# Minibinder mutants against a FeoA family protein

The binder covers a patch of a FeoA family protein made up of a helix, the loop after it, and neighbouring strand and loop residues. Hydrophobic side chains and exposed backbone lie there among several arginines and an aspartate.

Target sequence: MGMAKETRLSELAPGIAARVTGVEGDKDLRRRVLDMGLVPGTEVRVQRRAPLGDPVSVVFRGYELSLRLPEAQSVRVALCGGGCGGCGGCGGCR

Starting minibinder, 91 residues: SPSAAAIREETNFIVQYFLFYEDVDPNSPDAREIRRLVEGMVRRNLGVVKGARLFKVFRKHFSAKVAEAGGKKSAVELAREAIAEADKELQ

The predicted pose of the binder on its target:
């Protein structure tokens, strides 16, 4: 069984694309993140990180959004790696 | 008019939002019914409005229905009611 490598959105370097697989944290944090549109299945790419690691600028669905570190830490992602076709349906990997 | 792919993508987005917001097992019969309901809403409205607005309107009504229910309604009931209000607003 191949498994996509999972990590947190907060751990991605600028330019890395991934797919949201889940949102963790307390209920209020999870709802806030979902309301931002960071919904499981969504393709995201880290565009920029501030020098202190906060905020994290991401792009998804044609939008740019800045996340505070706790928000970025709550988002689980599966990396699209160099072989997006090999990660089992991660579309839009760039 | 919107493509089949666009309908599928917007449907998947809203369904995933809902399932994770309400902690619905994605493999349950309830999740299948929610997908059917959401797909209907998307098909009716996506060509009239863009997906971002459709989601915003749905989310507004869904949030209101969640608050009104106080935990006393099923996820499927909440979906039906929120969709009905969203359809009414978007006509």
């Amino acid at each position: 069984m191949g498994m996509a490598k999972e990590t947190r959105l907060s751990e991605l370097a600028p330019g890395i694309a991934a797919r949201v697989t889940g949102v963790e944290g307390d209920k209020d944090l999870r709802r806030r993140v979902l309301d931002m549109g960071l919904v499981p299945g969504t393709e995201v790419r880290v565009q920029r990180r501030a020098p202190l690691g906060d905020p994290v600028s991401v792009v998804f669905r044609g939008y740019e959004l800045s996340l505070r570190l706790p928000e970025a830490q709550s988002v689980r992602v599966a990396l699209c790696g160099g072989g997006c076709g090999g990660c089992g349906g991660c579309g839009g990997c760039r | 008019s919107p493509s089949a792919a666009a309908i599928r993508e917007e449907t998947n987005f809203i369904v995933q939002y809902f399932l994770f917001y309400e902690d619905v097992d994605p493999n349950s019969p309830d999740a299948r019914e929610i997908r059917r309901l959401v797909e209907g809403m998307v098909r009716r409205n996506l060509g009239v409005v863009k997906g971002a607005r459709l989601f915003k309107v749905f989310r507004k009504h869904f949030s209101a229905k969640v608050a009104e229910a106080g935990g006393k309604k099923s996820a499927v009931e909440l979906a039906r009611e929120a969709i009905a209000e969203a359809d009414k607003e978007l006509q």

All structures here are computer models, and their binding effects are predicted rather than measured. Each mutant is made from and compared with the template, meaning the best design so far.

## 1. Arg59His

There is reason to expect that Arg59His makes binding much weaker. In the binder's third helix, Arg59 rests against target Asp35 and hydrogen-bonds to its backbone. Histidine is shorter and mostly uncharged, so it may fail to make that link, but the mutant yields no reliable bound model to check. The template is unchanged.

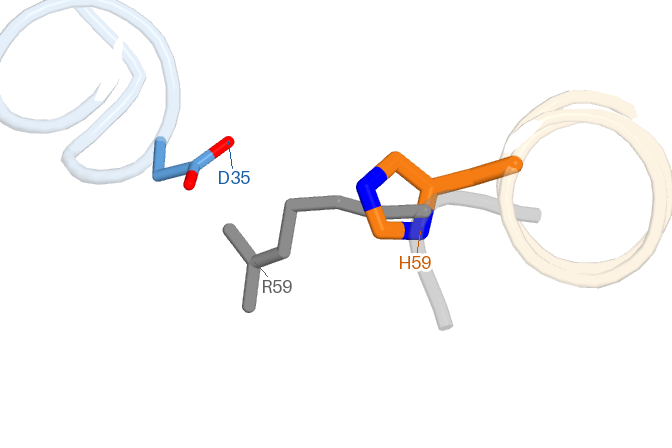
Arg59His near target Asp35, with the old side chain in gray, the new one in orange and the target in blue. In every panel, a dashed line is a polar contact in that particular model; the text follows the consensus of the predictions, so the two can differ.

## 2. Phe13Tyr

Should Phe13Tyr be made, recognition of the target is predicted to improve. Phe13, in the binder's first helix, lies against target Gly37, Val39 and Arg61. Tyrosine keeps these contacts and adds a hydrogen bond to the Gly37 backbone, probably because its hydroxyl suits the exposed loop. Binder Tyr17 also settles against target Asp35. This mutant becomes the template.

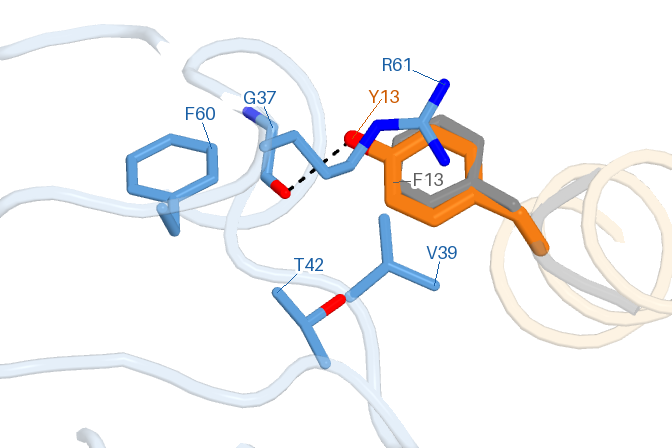
Phe13Tyr among target Gly37, Val39, Thr42, Phe60 and Arg61.

## 3. Asp23Gln + Arg59Tyr

Basically, Asp23Gln + Arg59Tyr pushes predicted binding sharply downward. In the template, binder loop residue Asp23 forms a salt bridge with target Arg30, and binder Arg59 holds the backbone of target Asp35. Both binder charges disappear, and the mutant cannot be placed on the target with confidence. Either mutation could be responsible, and neither is kept.

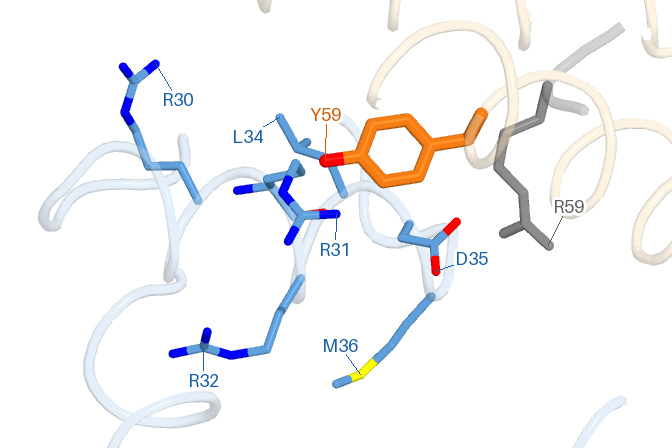
Arg59Tyr beside target Arg30, Arg31, Leu34 and Asp35.

## 4. Gln16Met + Phe18Ile

Once Gln16Met + Phe18Ile is introduced, the modelled interaction is strengthened. Both positions are in the binder's first helix. Gln16 rests on target Pro40, whereas methionine only grazes target Val39 and Pro40. Position 18 has no lasting target contact with either side chain, and binder Tyr17 loses its packing against target Asp35. The contacts do not explain the gain. Both mutations enter the template.

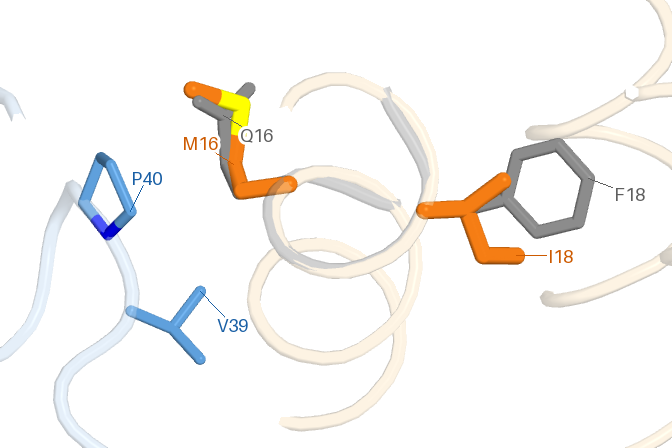
Gln16Met + Phe18Ile with target Val39 and Pro40.

## 5. Tyr17Phe + Asp23Phe

Tyr17Phe + Asp23Phe can be expected to make binding much weaker. In the binder's first helix, Phe17 still covers target Leu34 and Val39 but lacks the hydroxyl for the hydrogen bond to target Asp35. Binder Phe23 leans on target Arg30 without the salt bridge. Elsewhere, binder Ser63 gains a hydrogen bond to Asp35, and binder Tyr13 loses packing against target Gly37. Either lost polar link could account for the drop, and the template stands.

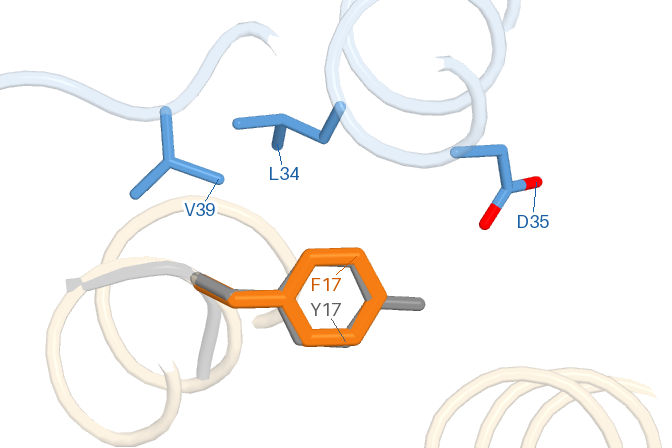
Tyr17Phe with target Leu34, Asp35 and Val39.

## 6. Tyr17Met

Should Tyr17Met be made, recognition is predicted to deteriorate severely. Methionine still reaches target Val39 but gives up the contact with target Leu34 and the hydrogen bond to target Asp35. A new contact between binder Phe55 and target Gly37 does not compensate. This single mutation suggests that the tyrosine's ring, its hydroxyl or both matter greatly, and Tyr17 stays.

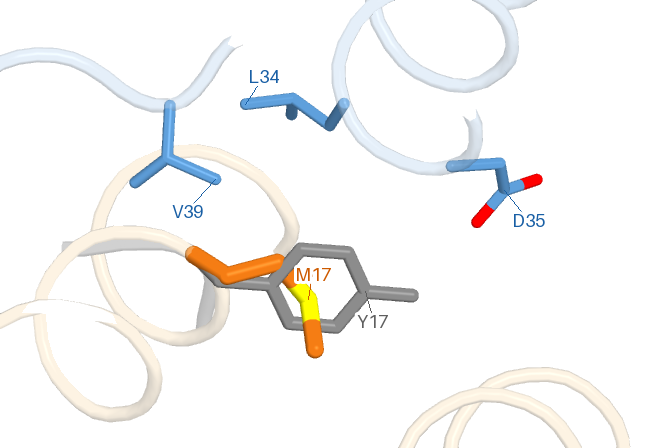
Tyr17Met beside target Leu34, Asp35 and Val39.

## 7. Ala52Met

Ala52Met pushes computed binding upward. From a binder loop, alanine touches only target Tyr63, while the longer methionine also reaches target Arg61. Its flexible, nonpolar chain plausibly covers more of the aromatic ring and the arginine's hydrocarbon stem. Binder Tyr17 regains packing against target Asp35, and binder Phe55 meets target Gly37. Met52 joins the template.

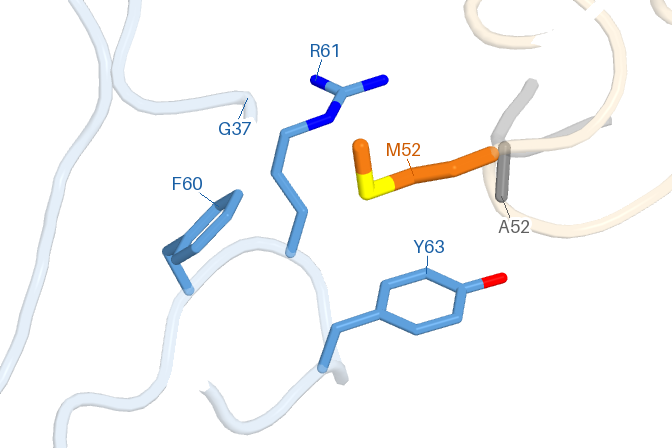
Ala52Met with target Gly37, Phe60, Arg61 and Tyr63.

## 8. Tyr17Leu + Phe20Lys

Once Tyr17Leu + Phe20Lys is made, the predicted interaction is undermined. Binder Leu17 keeps target Leu34 and Val39 but loses all contact with target Asp35. A helical turn along, Lys20 lies against target Leu34 and Pro40 as phenylalanine does, and adds a backbone hydrogen bond with target Arg30. Binder Tyr21 now bonds to Asp35, and binder Met16 meets Val39. Losing Tyr17 is a likely cause, though the mutations are not separated. Neither is retained.

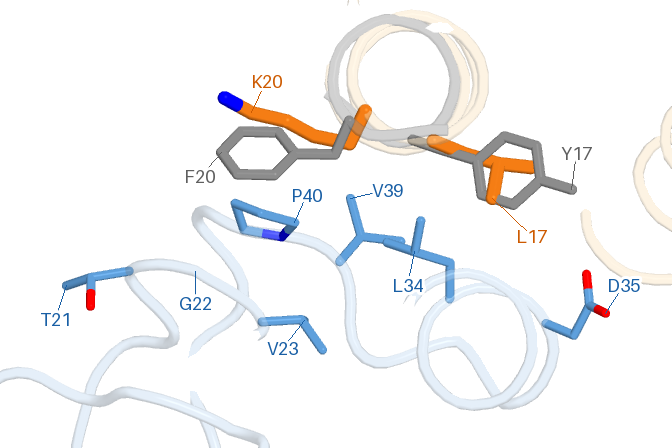
Tyr17Leu + Phe20Lys with target Leu34, Asp35, Val39 and Pro40.

## 9. Asp23Ala + Phe55Tyr

There is reason to expect far weaker binding from Asp23Ala + Phe55Tyr. Binder Ala23 loses the salt bridge to target Arg30 and makes no stable contact in its place. In the binder's third helix, Tyr55 stays against target Gly37 and adds a hydrogen bond to the backbone of target Leu34. The lost charge pair is the more obvious suspect, but a cost from Tyr55 cannot be excluded. The template remains.

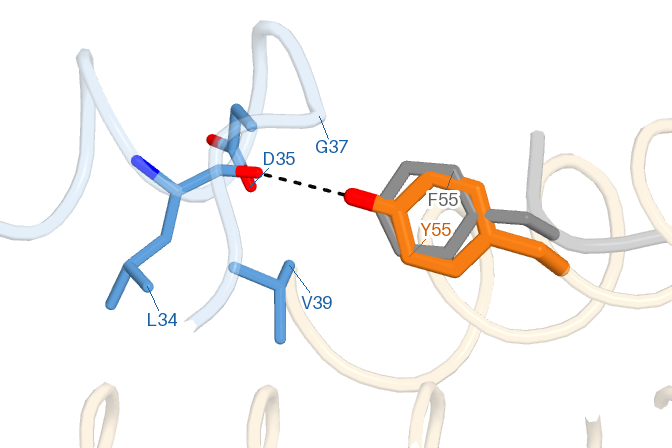
Phe55Tyr near target Leu34, Asp35, Gly37 and Val39.

## 10. Tyr13Leu

With Tyr13Leu, recognition is expected to deteriorate. In the current template, Tyr13 touches target Thr42 as well as Gly37, Val39 and Arg61. Leucine keeps the latter three but loses Thr42 and the hydrogen bond to the Gly37 backbone, and nearby packing rearranges. A smaller, purely hydrophobic side chain seems insufficient here, so Tyr13 stays.

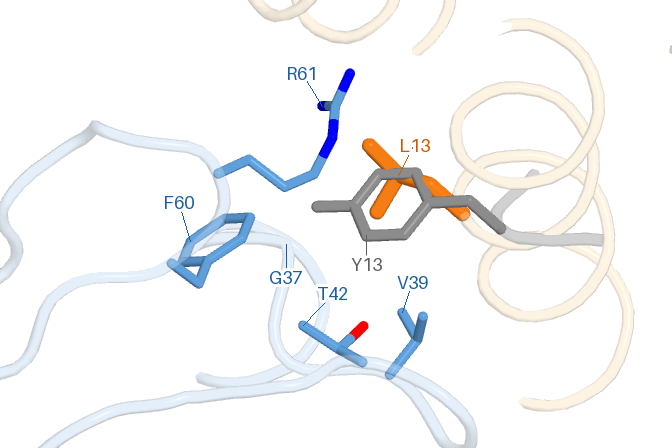
Tyr13Leu among target Gly37, Val39, Thr42 and Arg61.

## 11. Phe20Tyr + Glu22Asp

Basically, Phe20Tyr + Glu22Asp leaves predicted binding about where it is. Binder Tyr20 keeps a ring against target Leu34 and Pro40 and adds a backbone hydrogen bond with target Arg30. At the end of the binder's first helix, Asp22 preserves glutamate's salt bridge to target Arg31. These conservative changes appear to do the same jobs as before, and they are not carried forward.

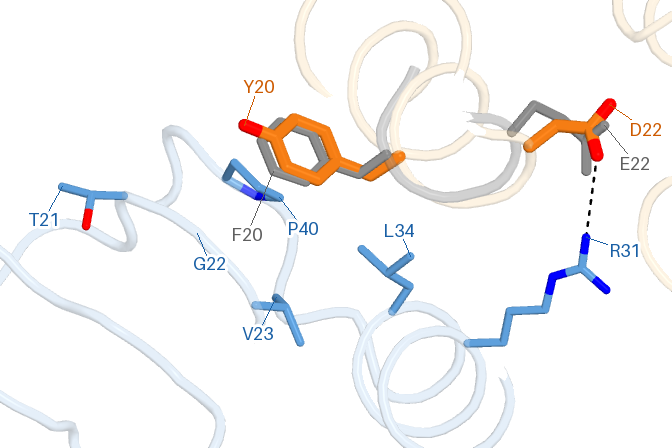
Phe20Tyr + Glu22Asp with target Arg31, Leu34 and Pro40.

## 12. Tyr17Lys + Gly51Ile

Once Tyr17Lys + Gly51Ile is made, the modelled interaction is badly undermined. Binder Lys17 forms a salt bridge with target Asp35 and touches target Val39, but loses the ring's packing against target Leu34 and Asp35. Binder Tyr21 gains a hydrogen bond and packing with Asp35. In the binder loop, Ile51 just brushes target Arg61, where glycine has no regular contact. Charge pairing seems a poor substitute for tyrosine, although replacing glycine may also strain the loop. Both mutations are dropped.

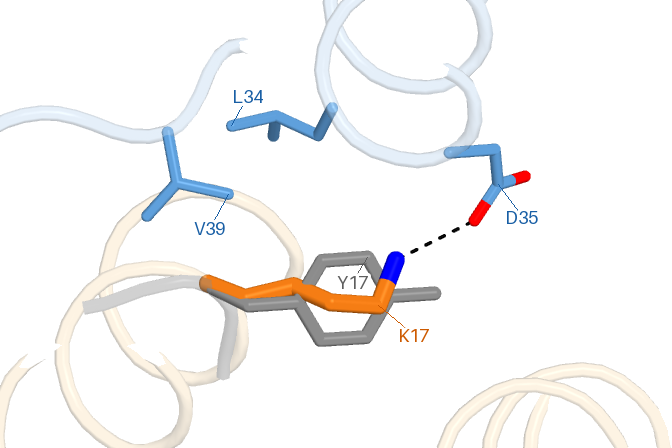
Tyr17Lys with target Leu34, Asp35 and Val39.

## 13. Glu9Arg

Glu9Arg is expected to make binding neither appreciably stronger nor weaker. Glu9, in the binder's first helix, only skims target Arg61, and arginine finds no consistent partner. Binder Tyr17 loses its packing against target Asp35. Tolerance of a charge reversal suggests that position 9 is peripheral, and the template keeps glutamate.

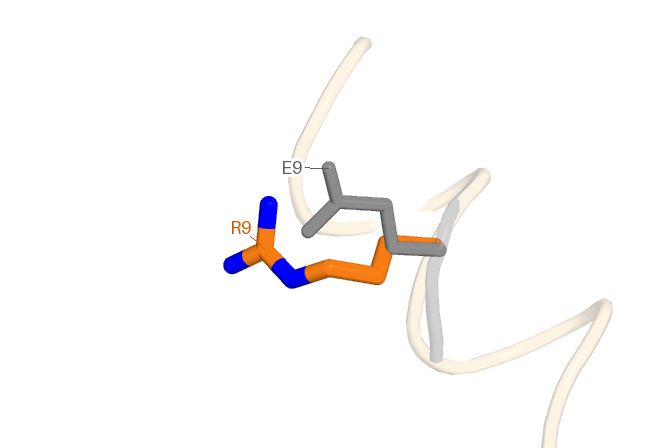
Glu9Arg, with no target residue close enough to be drawn.

## 14. Phe20Leu + Met52Val

Should Phe20Leu + Met52Val be made, recognition is predicted to deteriorate. Binder Leu20 retains target Leu34 and Pro40 and adds a backbone hydrogen bond with target Arg30. Binder Val52 touches target Tyr63 but no longer target Arg61, and binder Phe55 leaves target Gly37. This resembles the earlier alanine at position 52 and points to lost reach, though Leu20 may contribute. The template is unchanged.

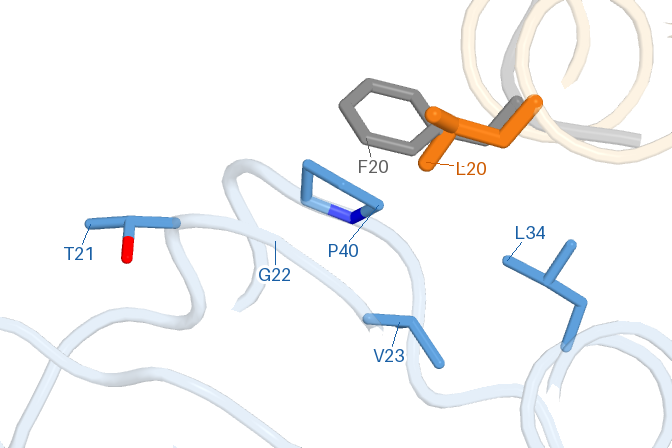
Phe20Leu near target Thr21, Gly22, Val23, Leu34 and Pro40.

## 15. Tyr13Asn

Tyr13Asn pushes computed binding downward. Asparagine keeps only target Val39, losing target Gly37, Thr42 and Arg61 along with the backbone hydrogen bond, while binder Met16 closes in on Val39. Asparagine is probably too short to span this site and is not adopted.

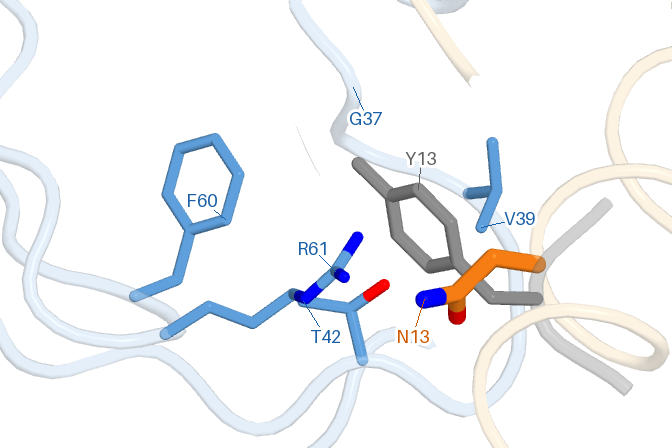
Tyr13Asn among target Gly37, Val39, Thr42 and Arg61.

## 16. Tyr13Gln

Once Tyr13Gln is made, the predicted interaction is weakened. Glutamine preserves the hydrogen bond to target Gly37, lies against target Val39 and Arg61, and hydrogen-bonds to Arg61, which also gains a salt bridge from binder Glu9. However, its packing against target Gly37 and Thr42 is gone, binder Tyr17 leaves Val39, and binder Tyr21 leaves target Leu34. Extra polar links apparently cannot replace the ring, so Tyr13 remains.

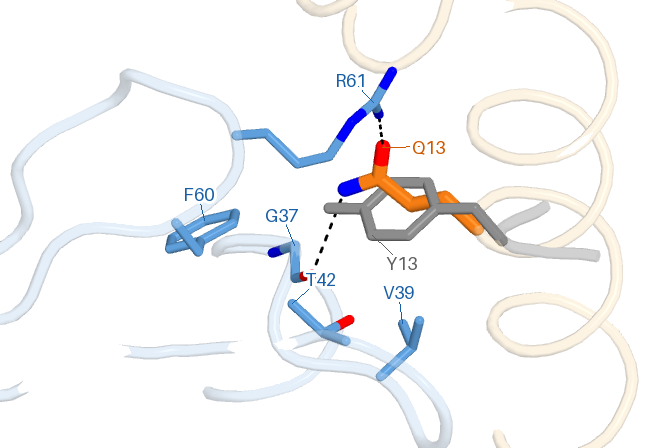
Tyr13Gln among target Gly37, Val39, Thr42 and Arg61.

## What the target wants from a binder

The best design overall is mutant 7, carrying Phe13Tyr + Gln16Met + Phe18Ile + Ala52Met. It is predicted to bind far better than the start, with a confidently modelled interface.

Final sequence: SPSAAAIREETNYIVMYILFYEDVDPNSPDAREIRRLVEGMVRRNLGVVKGMRLFKVFRKHFSAKVAEAGGKKSAVELAREAIAEADKELQ

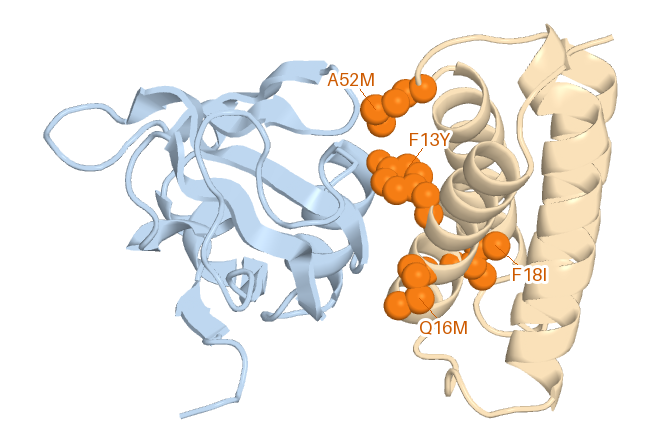
The final complex, with the target in pale blue, the binder in pale orange and side chains that differ from the start as orange spheres.

The predictions favor tyrosine at binder positions 13 and 17, each combining ring packing with a hydrogen bond, to the target's Gly37 backbone and Asp35 respectively. They also favor a long nonpolar side chain at binder position 52, spanning target Arg61 and Tyr63, and arginine at binder position 59, reaching the backbone of target Asp35.

Binder Phe20 and Tyr21 cover target Leu34, and tyrosine appears acceptable at position 20. Acidic binder residues 10, 22 and 23 pair with target Arg61, Arg31 and Arg30 respectively.

The predictions argue against nonaromatic residues at binder positions 13 and 17 and against replacing Arg59. Binder Asp23 is also best kept, since every mutant lacking it is predicted to bind far worse, although each carries a second mutation.